# Fitting a nanobody to a TNase-like domain

The site on this TNase-like domain-containing protein poses a mixed chemical problem. Its strands expose leucines and aromatic rings beside charged side chains, so a binder must cover greasy surface without stranding polar groups away from water.

Target sequence: MTEDNLYLFKAHVDKVVDGDTIHVTIDHGMRTYSEQRIRLLGVDTPEKKQNNYQEAKEFTTTMLEGKDVLIQTYKDDSFGRYLAKVFYKENKEYKNISEELIKKGLLKEKSKWNKELDKQ

Starting nanobody: EVQLVESGGGLVQAGGSLRLSCAASGFTDDWVLSGWYRQAPGKQRVVVASIIGSSNPDYANSVKGRFTISRDNAKNTVYLQMNSLKPEDTAVYYCARGRVIRGGQVLSWGQGTQVTVSS

The two are predicted to dock like this:
């Protein structure tokens, strides 16, 4: 628990895979970079054949793709998909993309996972 | 030079409340993280609450539902409202501000304020 709150990073969003999954590059300094897959904490967006799949993907793409973001993760793992909060800057405020997806209702219908992920 | 000054600590009975304040000076807009950490005797300093900007709080599981972090940008002050206090909340509480650099974050710390919760 407490160890996880020390992992706040700047990252560049290279690609939005779907509404809740992105690929990022993290610059560690000294010309060292890591590429990471990020699963957005607190949301479960529609899968490819479900209602609102494209809308969720396009929303996340519009807000994040090609942009610099802040990533807060609970695990220090440089491999695989990380479960993380992702913050983007809009009008001088940081917004959590997961909260914005929830506000837009761009979620997988009847998924218990949205509630369970929100509790973290 | 950046400075953080905590206040509001003290002795309180279990079940009681305290509000901690942290006045900040010298910080620029890139210091986006505000947080409260605590260190109990013989233990490591651990985070209990953080907030990114003014509207993105996060909490350790042990304090969720009891503690609330908030930030007043006009007063450049961060608060920790602590309700339903338990003896295990006894610790020195440190205010922190963080900015993000390559590969991580850098924290600047206050000097700490003692919170003691008696049974």
């Amino acid at each position: 628990m407490t160890e996880d709150n020390l992992y706040l990073f700047k990252a560049h969003v290279d690609k939005v895979v779907d509404g809740d999954t992105i690929h990022v590059t993290i610059d560690h300094g000294m010309r060292t970079y890591s590429e990471q897959r990020i699963r957005l904490l607190g949301v479960d967006t529609p899968e490819k054949k479900q209602n609102n799949y494209q809308e969720a993907k396009e929303f996340t793409t519009t807000m994040l793709e090609g942009k610099d973001v802040l990533i807060q993760t609970y695990k220090d793992d440089s491999f695989g998909r990380y479960l993380a909060k992702v913050f983007y800057k809009e009008n001088k405020e940081y917004k959590n993309i997961s909260e914005e997806l929830i506000k837009k209702g761009l979620l997988k219908e009847k998924s218990k996972w949205n509630k369970e992920l929100d509790k973290q | 030079e950046v400075q953080l000054v905590e206040s509001g600590g003290g002795l309180v009975q279990a079940g009681g409340s305290l509000r901690l304040s942290c006045a900040a000076s010298g910080f620029t807009d890139d210091w986006v993280l505000s947080g409260w950490y605590r260190q109990a005797p013989g233990k490591q300093r651990v985070v209990v609450a953080s907030i990114i900007g003014s509207s993105n709080p996060d909490y350790a599981n042990s304090v969720k539902g009891r503690f609330t972090i908030s930030r007043d940008n006009a007063k450049n002050t961060v608060y920790l409202q602590m309700n339903s206090l338990k003896p295990e909340d006894t610790a020195v509480y440190y205010c922190a501000r963080g900015r993000v650099i390559r590969g991580g974050q850098v924290l600047s710390w206050g000097q700490g304020t003692q919170v003691t919760v008696s049974s």

All structures and binding changes here are computed, not measured. Numbering runs sequentially along each chain, without an antibody scheme. Each variant mutates the reference, the best nanobody so far, and its mutations carry forward only if predicted binding improves. Residues belong to the binder unless labelled as the target's.

## Across the binding loops

Problem: Do D to T at position 58 and G to Q at position 103 improve on the reference?

Solution: No, predicted binding declines. In the reference, D58 in CDR2 forms a salt bridge with target K85 and a hydrogen bond with target Y74, while G103 in CDR3 bonds backbone to backbone with target D27. The variant has no reliable placement. Losing the charge may matter, but neither mutation is isolated.

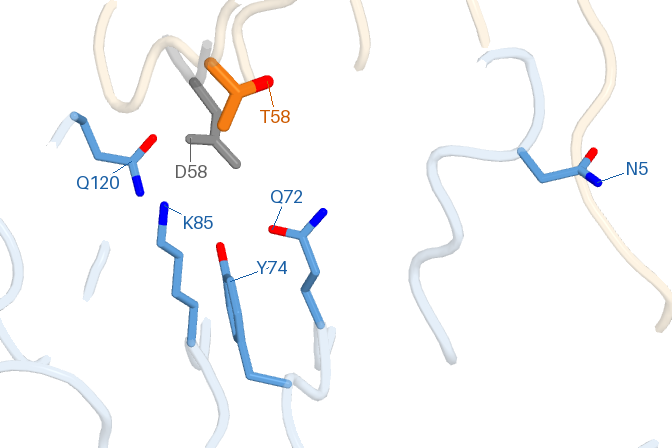
D to T at position 58 near target Y74 and K85, with the old side chain gray, the new orange and target residues blue. These views use one predicted model apiece and draw its polar contacts as dashes; the description keeps to bonds found in a majority of the models.

Problem: Is binding better or worse with N to V at position 56 and Q to R at position 105?

Solution: Worse, in the prediction. V56 in CDR2 rests against target F87 and Y94 but loses asparagine's bond to the latter's backbone. R105 in CDR3 trades a bond to the target L6 backbone for a salt bridge with target D4, and G103 loses its backbone bond. The new contacts apparently fail to compensate.

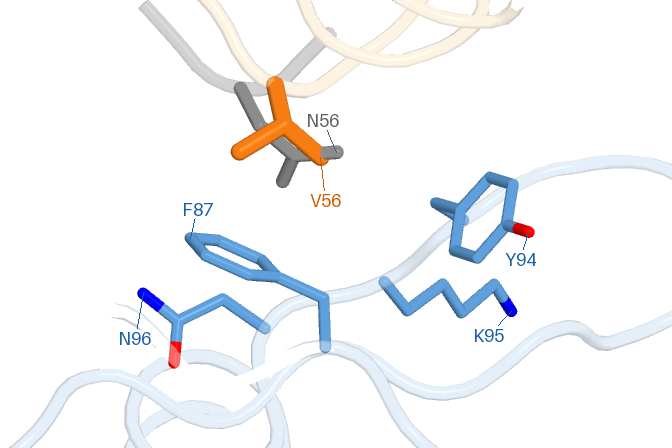
N to V at position 56, with target F87 and Y94.

Problem: Do L to F at position 33 and V to Y at position 100 disrupt association?

Solution: No, modelled association is unaffected. Position 33 in CDR1 only grazes the target either way. Y100 in CDR3 keeps valine's packing against target F9 and K10 but gives up target L8 and L70. Q105 now meets target L8, perhaps offsetting the loss.

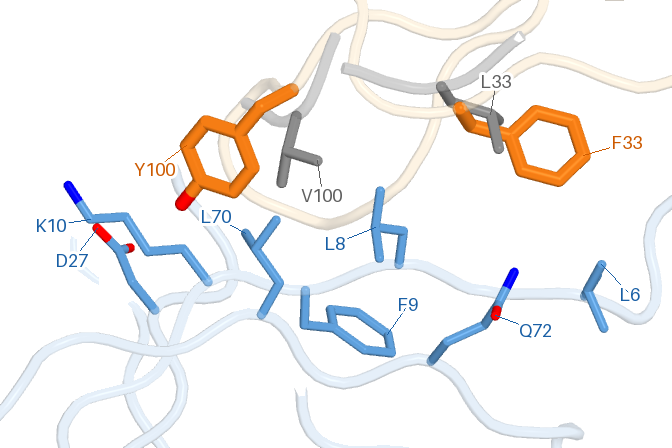
L to F at position 33 and V to Y at position 100, with target L8, F9 and K10.

Problem: How would you rate S to I at position 55 with V to D at position 100?

Solution: Very harmful, the prediction suggests, and no convincing complex emerges. S55 in CDR2 only brushes target Y94 in the reference, whereas V100 nestles among target L8, F9, K10 and L70. Burying a carboxylate there is probably costly, though I55 may contribute.

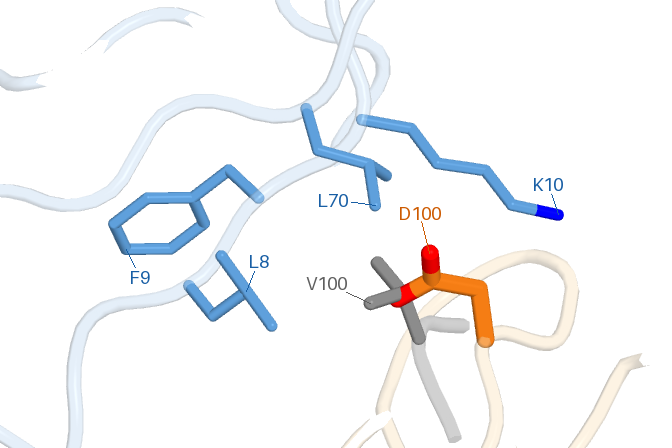
V to D at position 100, laid onto the earlier pose, with target L8, F9, K10 and L70.

Problem: With L to N at position 33 and L to T at position 107, would the binder hold more firmly?

Solution: No, it is predicted to hold far less firmly, with no dependable pose. L33 skims target L8, and L107 in CDR3 has no steady contact, so contacts explain little. These leucines may support the loops themselves.

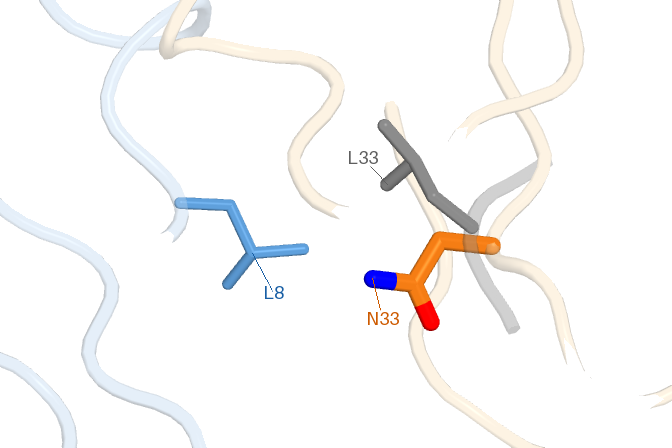
L to N at position 33, laid onto the earlier pose, with target L8.

## The middle of CDR3

Problem: Do R to S at position 102 and G to E at position 103 hurt binding?

Solution: No, predicted binding is essentially unchanged. R102's salt bridge and G103's backbone bond, both to target D27, give way to glancing contacts, suggesting that these links are dispensable.

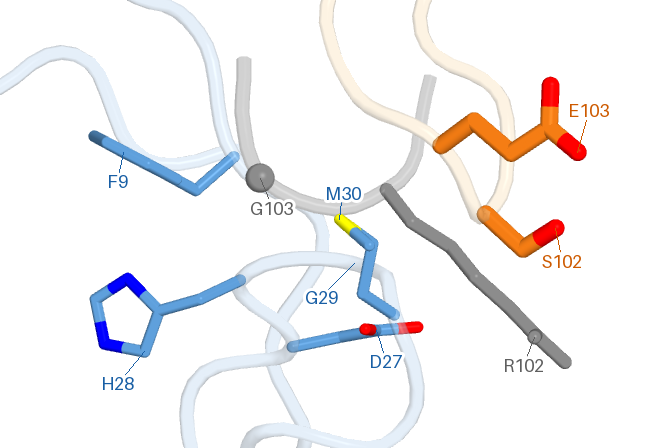
R to S at position 102 and G to E at position 103, with target D27 and G29.

Problem: Does G to Y at position 104 improve on the reference?

Solution: No, computed binding is on a par. Glycine lightly touches target L8 and F9, and tyrosine merely grazes the former, so its ring seems to bury little.

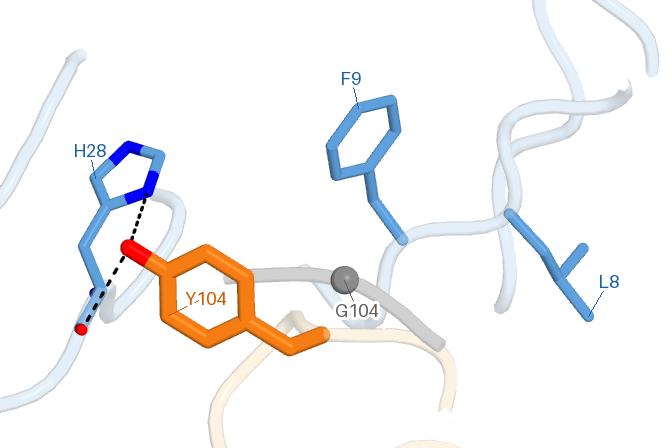
G to Y at position 104, with target L8, F9 and H28.

Problem: If you order I to G at position 101, should you expect better or worse binding?

Solution: Better; predicted binding improves, and G101 enters the reference. Neither residue steadily touches the target, so direct contacts offer no explanation. Glycine's backbone freedom may help the loop settle.

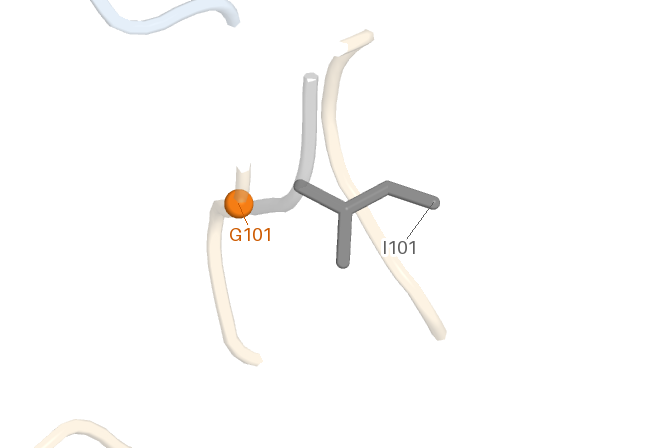
I to G at position 101, with no target residue close enough to draw.

## Facing the target's strands

Problem: Does D to E at position 58 disrupt association?

Solution: Yes, modelled association weakens. Glutamate keeps the bridge to target K85 and adds packing on target L6 and K85, but loses the bond to target Y74. Preserving charge is apparently not enough.

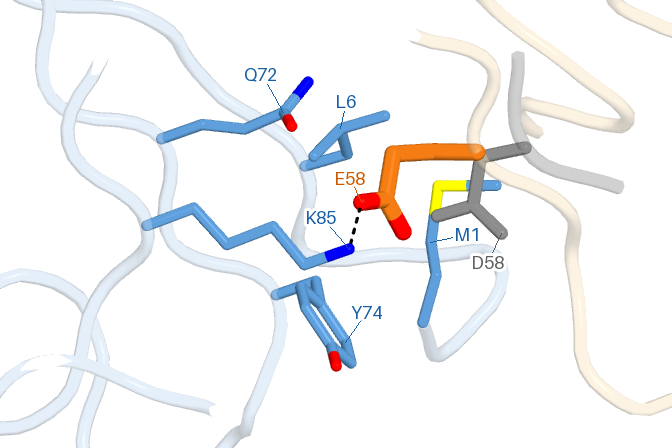
D to E at position 58, with target L6, Y74 and K85.

Problem: How does S to T at position 54 rate?

Solution: Most likely neutral, by prediction. Both CDR2 residues hydrogen-bond to target E93 through backbone and hydroxyl, and threonine's added packing there brings no evident benefit.

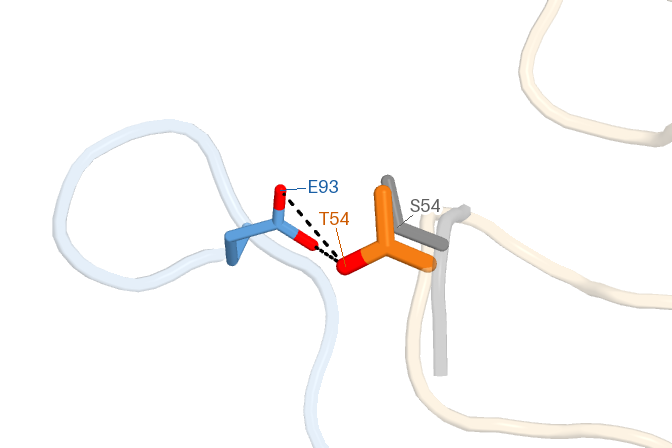
S to T at position 54, with target E93.

Problem: Would I to Y at position 52 give a firmer hold?

Solution: No, the expected hold is far weaker. I52 in CDR2 fits against target L8 and F87, while the variant cannot be placed with confidence. A large ring tipped with a hydroxyl probably overfills this hydrophobic spot.

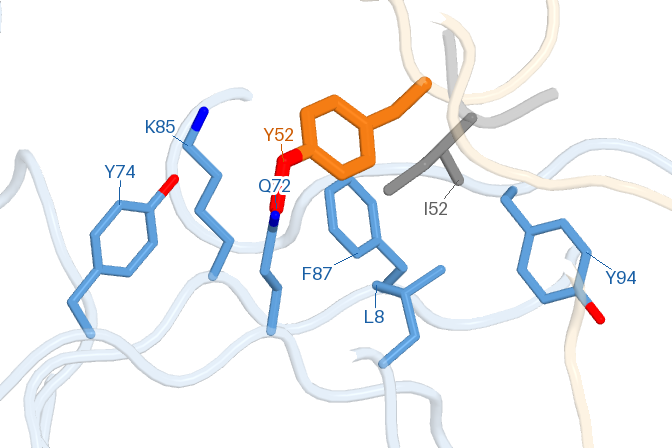
I to Y at position 52, with target L8, F87 and Y94.

Problem: Does Q to F at position 105 hurt binding?

Solution: Yes, it hurts predicted binding. In the current reference, Q105 lies against target Y7 and bonds to the target L8 backbone through both backbone and side chain. Phenylalanine only packs against that leucine, and V100 loses target L8 and F9. The amide may help align CDR3.

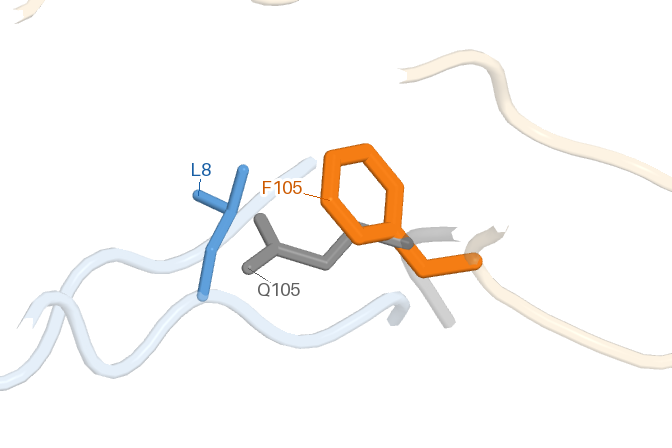
Q to F at position 105 beside target L8, with the old binder laid onto the new pose.

## Along CDR2

Problem: Does Y to K at position 59 improve on the reference?

Solution: Yes, predicted binding improves, and K59 is kept. Tyrosine has no steady contact and lysine only brushes target M1, so the effect looks indirect. S54 gains packing on target E93 and bonds to the target Y94 backbone, while N56 releases target F87 and Y94, and D58 releases target Y74.

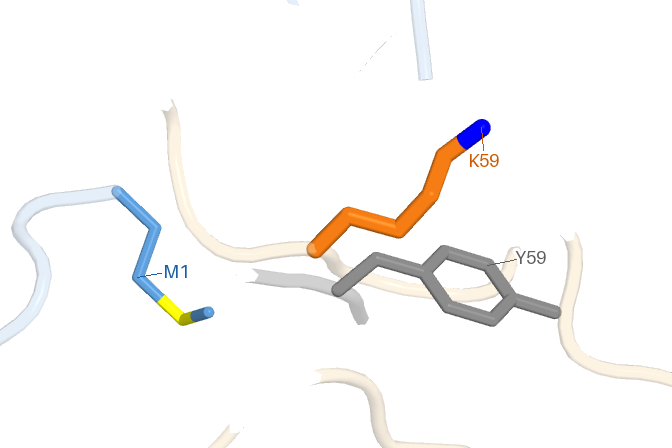
Y to K at position 59, with target M1.

Problem: On this new reference, is D to E at position 58 better or worse?

Solution: Worse; computed binding drops. Glutamate keeps the bridge to target K85 and reaches target Y74, but S54 loses its new bonds to the target Y94 backbone. A local gain seems to carry a cost elsewhere in the loop.

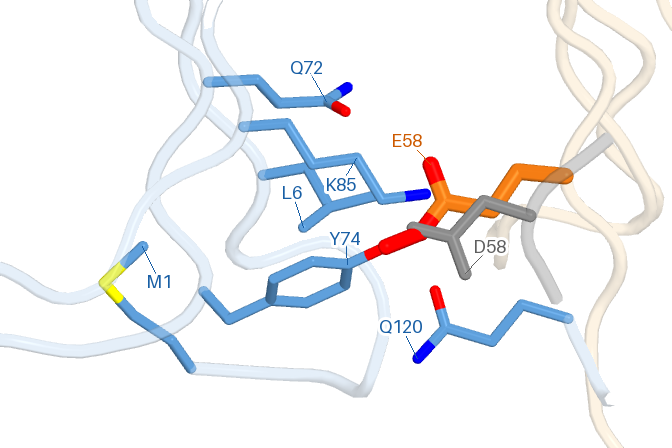
D to E at position 58, with target Q72, Y74 and K85.

Problem: With K59 present, does S to T at position 54 disrupt association?

Solution: Yes, predicted association suffers. Threonine bonds to target E93 but lacks serine's bonds to the target Y94 backbone. The once neutral mutation probably costs more because there is now more to lose.

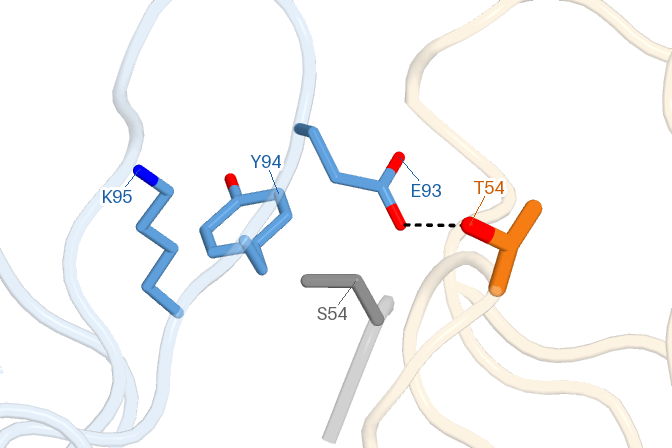
S to T at position 54, with target E93 and Y94.

Problem: How would you rate G to W at position 53?

Solution: Very harmful, according to the prediction. Glycine sits lightly against target E93 and Y94, whereas tryptophan finds no lasting contact. The binder shifts and S54 loses its backbone bonds to both, suggesting there is no room for such bulk.

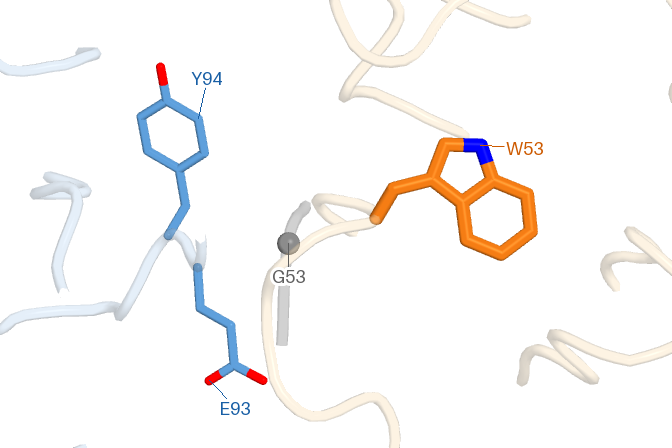
G to W at position 53, with target E93 and Y94.

Problem: Would S to T at position 55 make the binder hold more firmly?

Solution: No, less firmly, as modelled. Serine's packing on target F87 gives way to a faint touch on target Y94, and S54 again loses its bonds to that tyrosine's backbone. The added methyl may displace the turn.

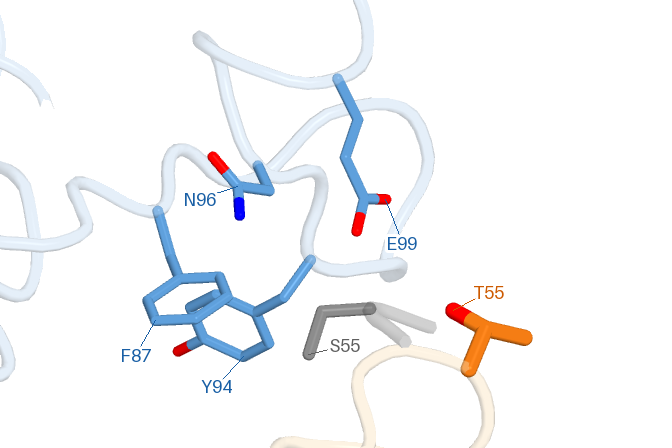
S to T at position 55, with target F87 and Y94.

Problem: Do S to I at position 50 and D to E at position 58 hurt binding?

Solution: No, they help predicted binding, and both are kept. Position 50 goes from no steady contact to grazing target Q72. E58 bonds to that glutamine and packs against target K85 while keeping the salt bridge, and framework R71 gains a bridge to target E93. Since E58 alone fares worse, I50 appears important, either by itself or by steering the glutamate.

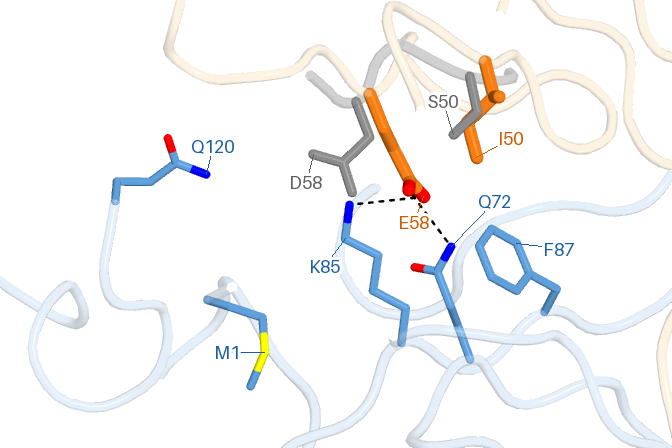
S to I at position 50 and D to E at position 58, with target Q72 and K85.

Problem: Do S to T at position 55 and G to I at position 103 improve on the reference?

Solution: No, predicted binding declines sharply. T55 keeps serine's contact with target F87 and adds target K95 and N96. In CDR3, glycine's light contacts with target F9 and D27 through G29 shrink to the last alone. This hardly explains so large a drop. T55 alone is unfavorable on the previous reference, and I103 may add loop strain.

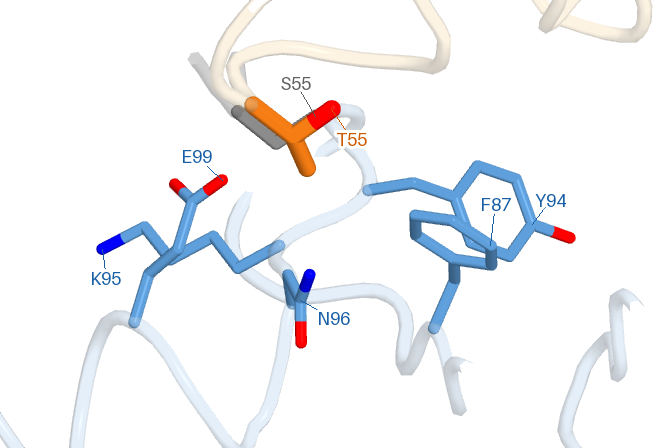
S to T at position 55, with target F87, K95 and N96.

## The whole interface

The best design carries S to I at position 50, D to E at position 58, Y to K at position 59 and I to G at position 101. It is predicted to bind far better than the start, with moderate confidence in its interface.

Final sequence: EVQLVESGGGLVQAGGSLRLSCAASGFTDDWVLSGWYRQAPGKQRVVVAIIIGSSNPEKANSVKGRFTISRDNAKNTVYLQMNSLKPEDTAVYYCARGRVGRGGQVLSWGQGTQVTVSS

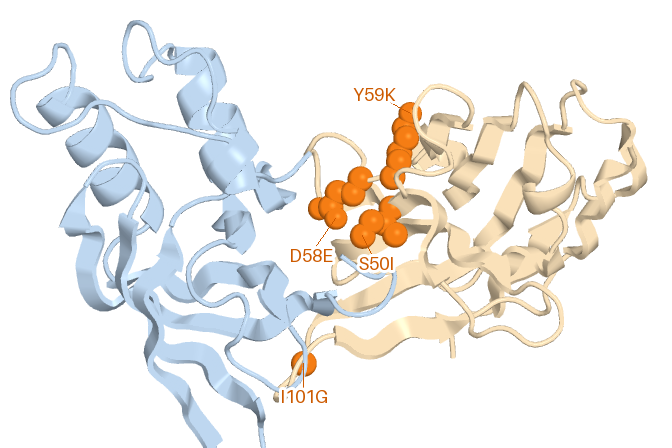
The final complex, with the target pale blue, the binder pale orange and side chains that differ from the start as orange spheres.

The predictions favor aliphatic side chains, I52 and V100, over target L8, F9, L70 and F87. Around them, they favor polar partners for the target's backbone: S54 for target Y94, flanked by small G53 and S55, and Q105 for target L8. An acid at position 58 pairs with target K85, with glutamate preferred only alongside I50, while N56 and R71 meet target E99 and E93. K59 and G101 help with little or no direct contact.

The predictions argue against aromatic bulk at positions 52, 53 and 105, and against threonine at 54 or 55 once K59 is present. Less certainly, because the evidence comes from paired mutations, they also disfavor an acid at 100, loss of the acid at 58, and polar replacements for L33 and L107.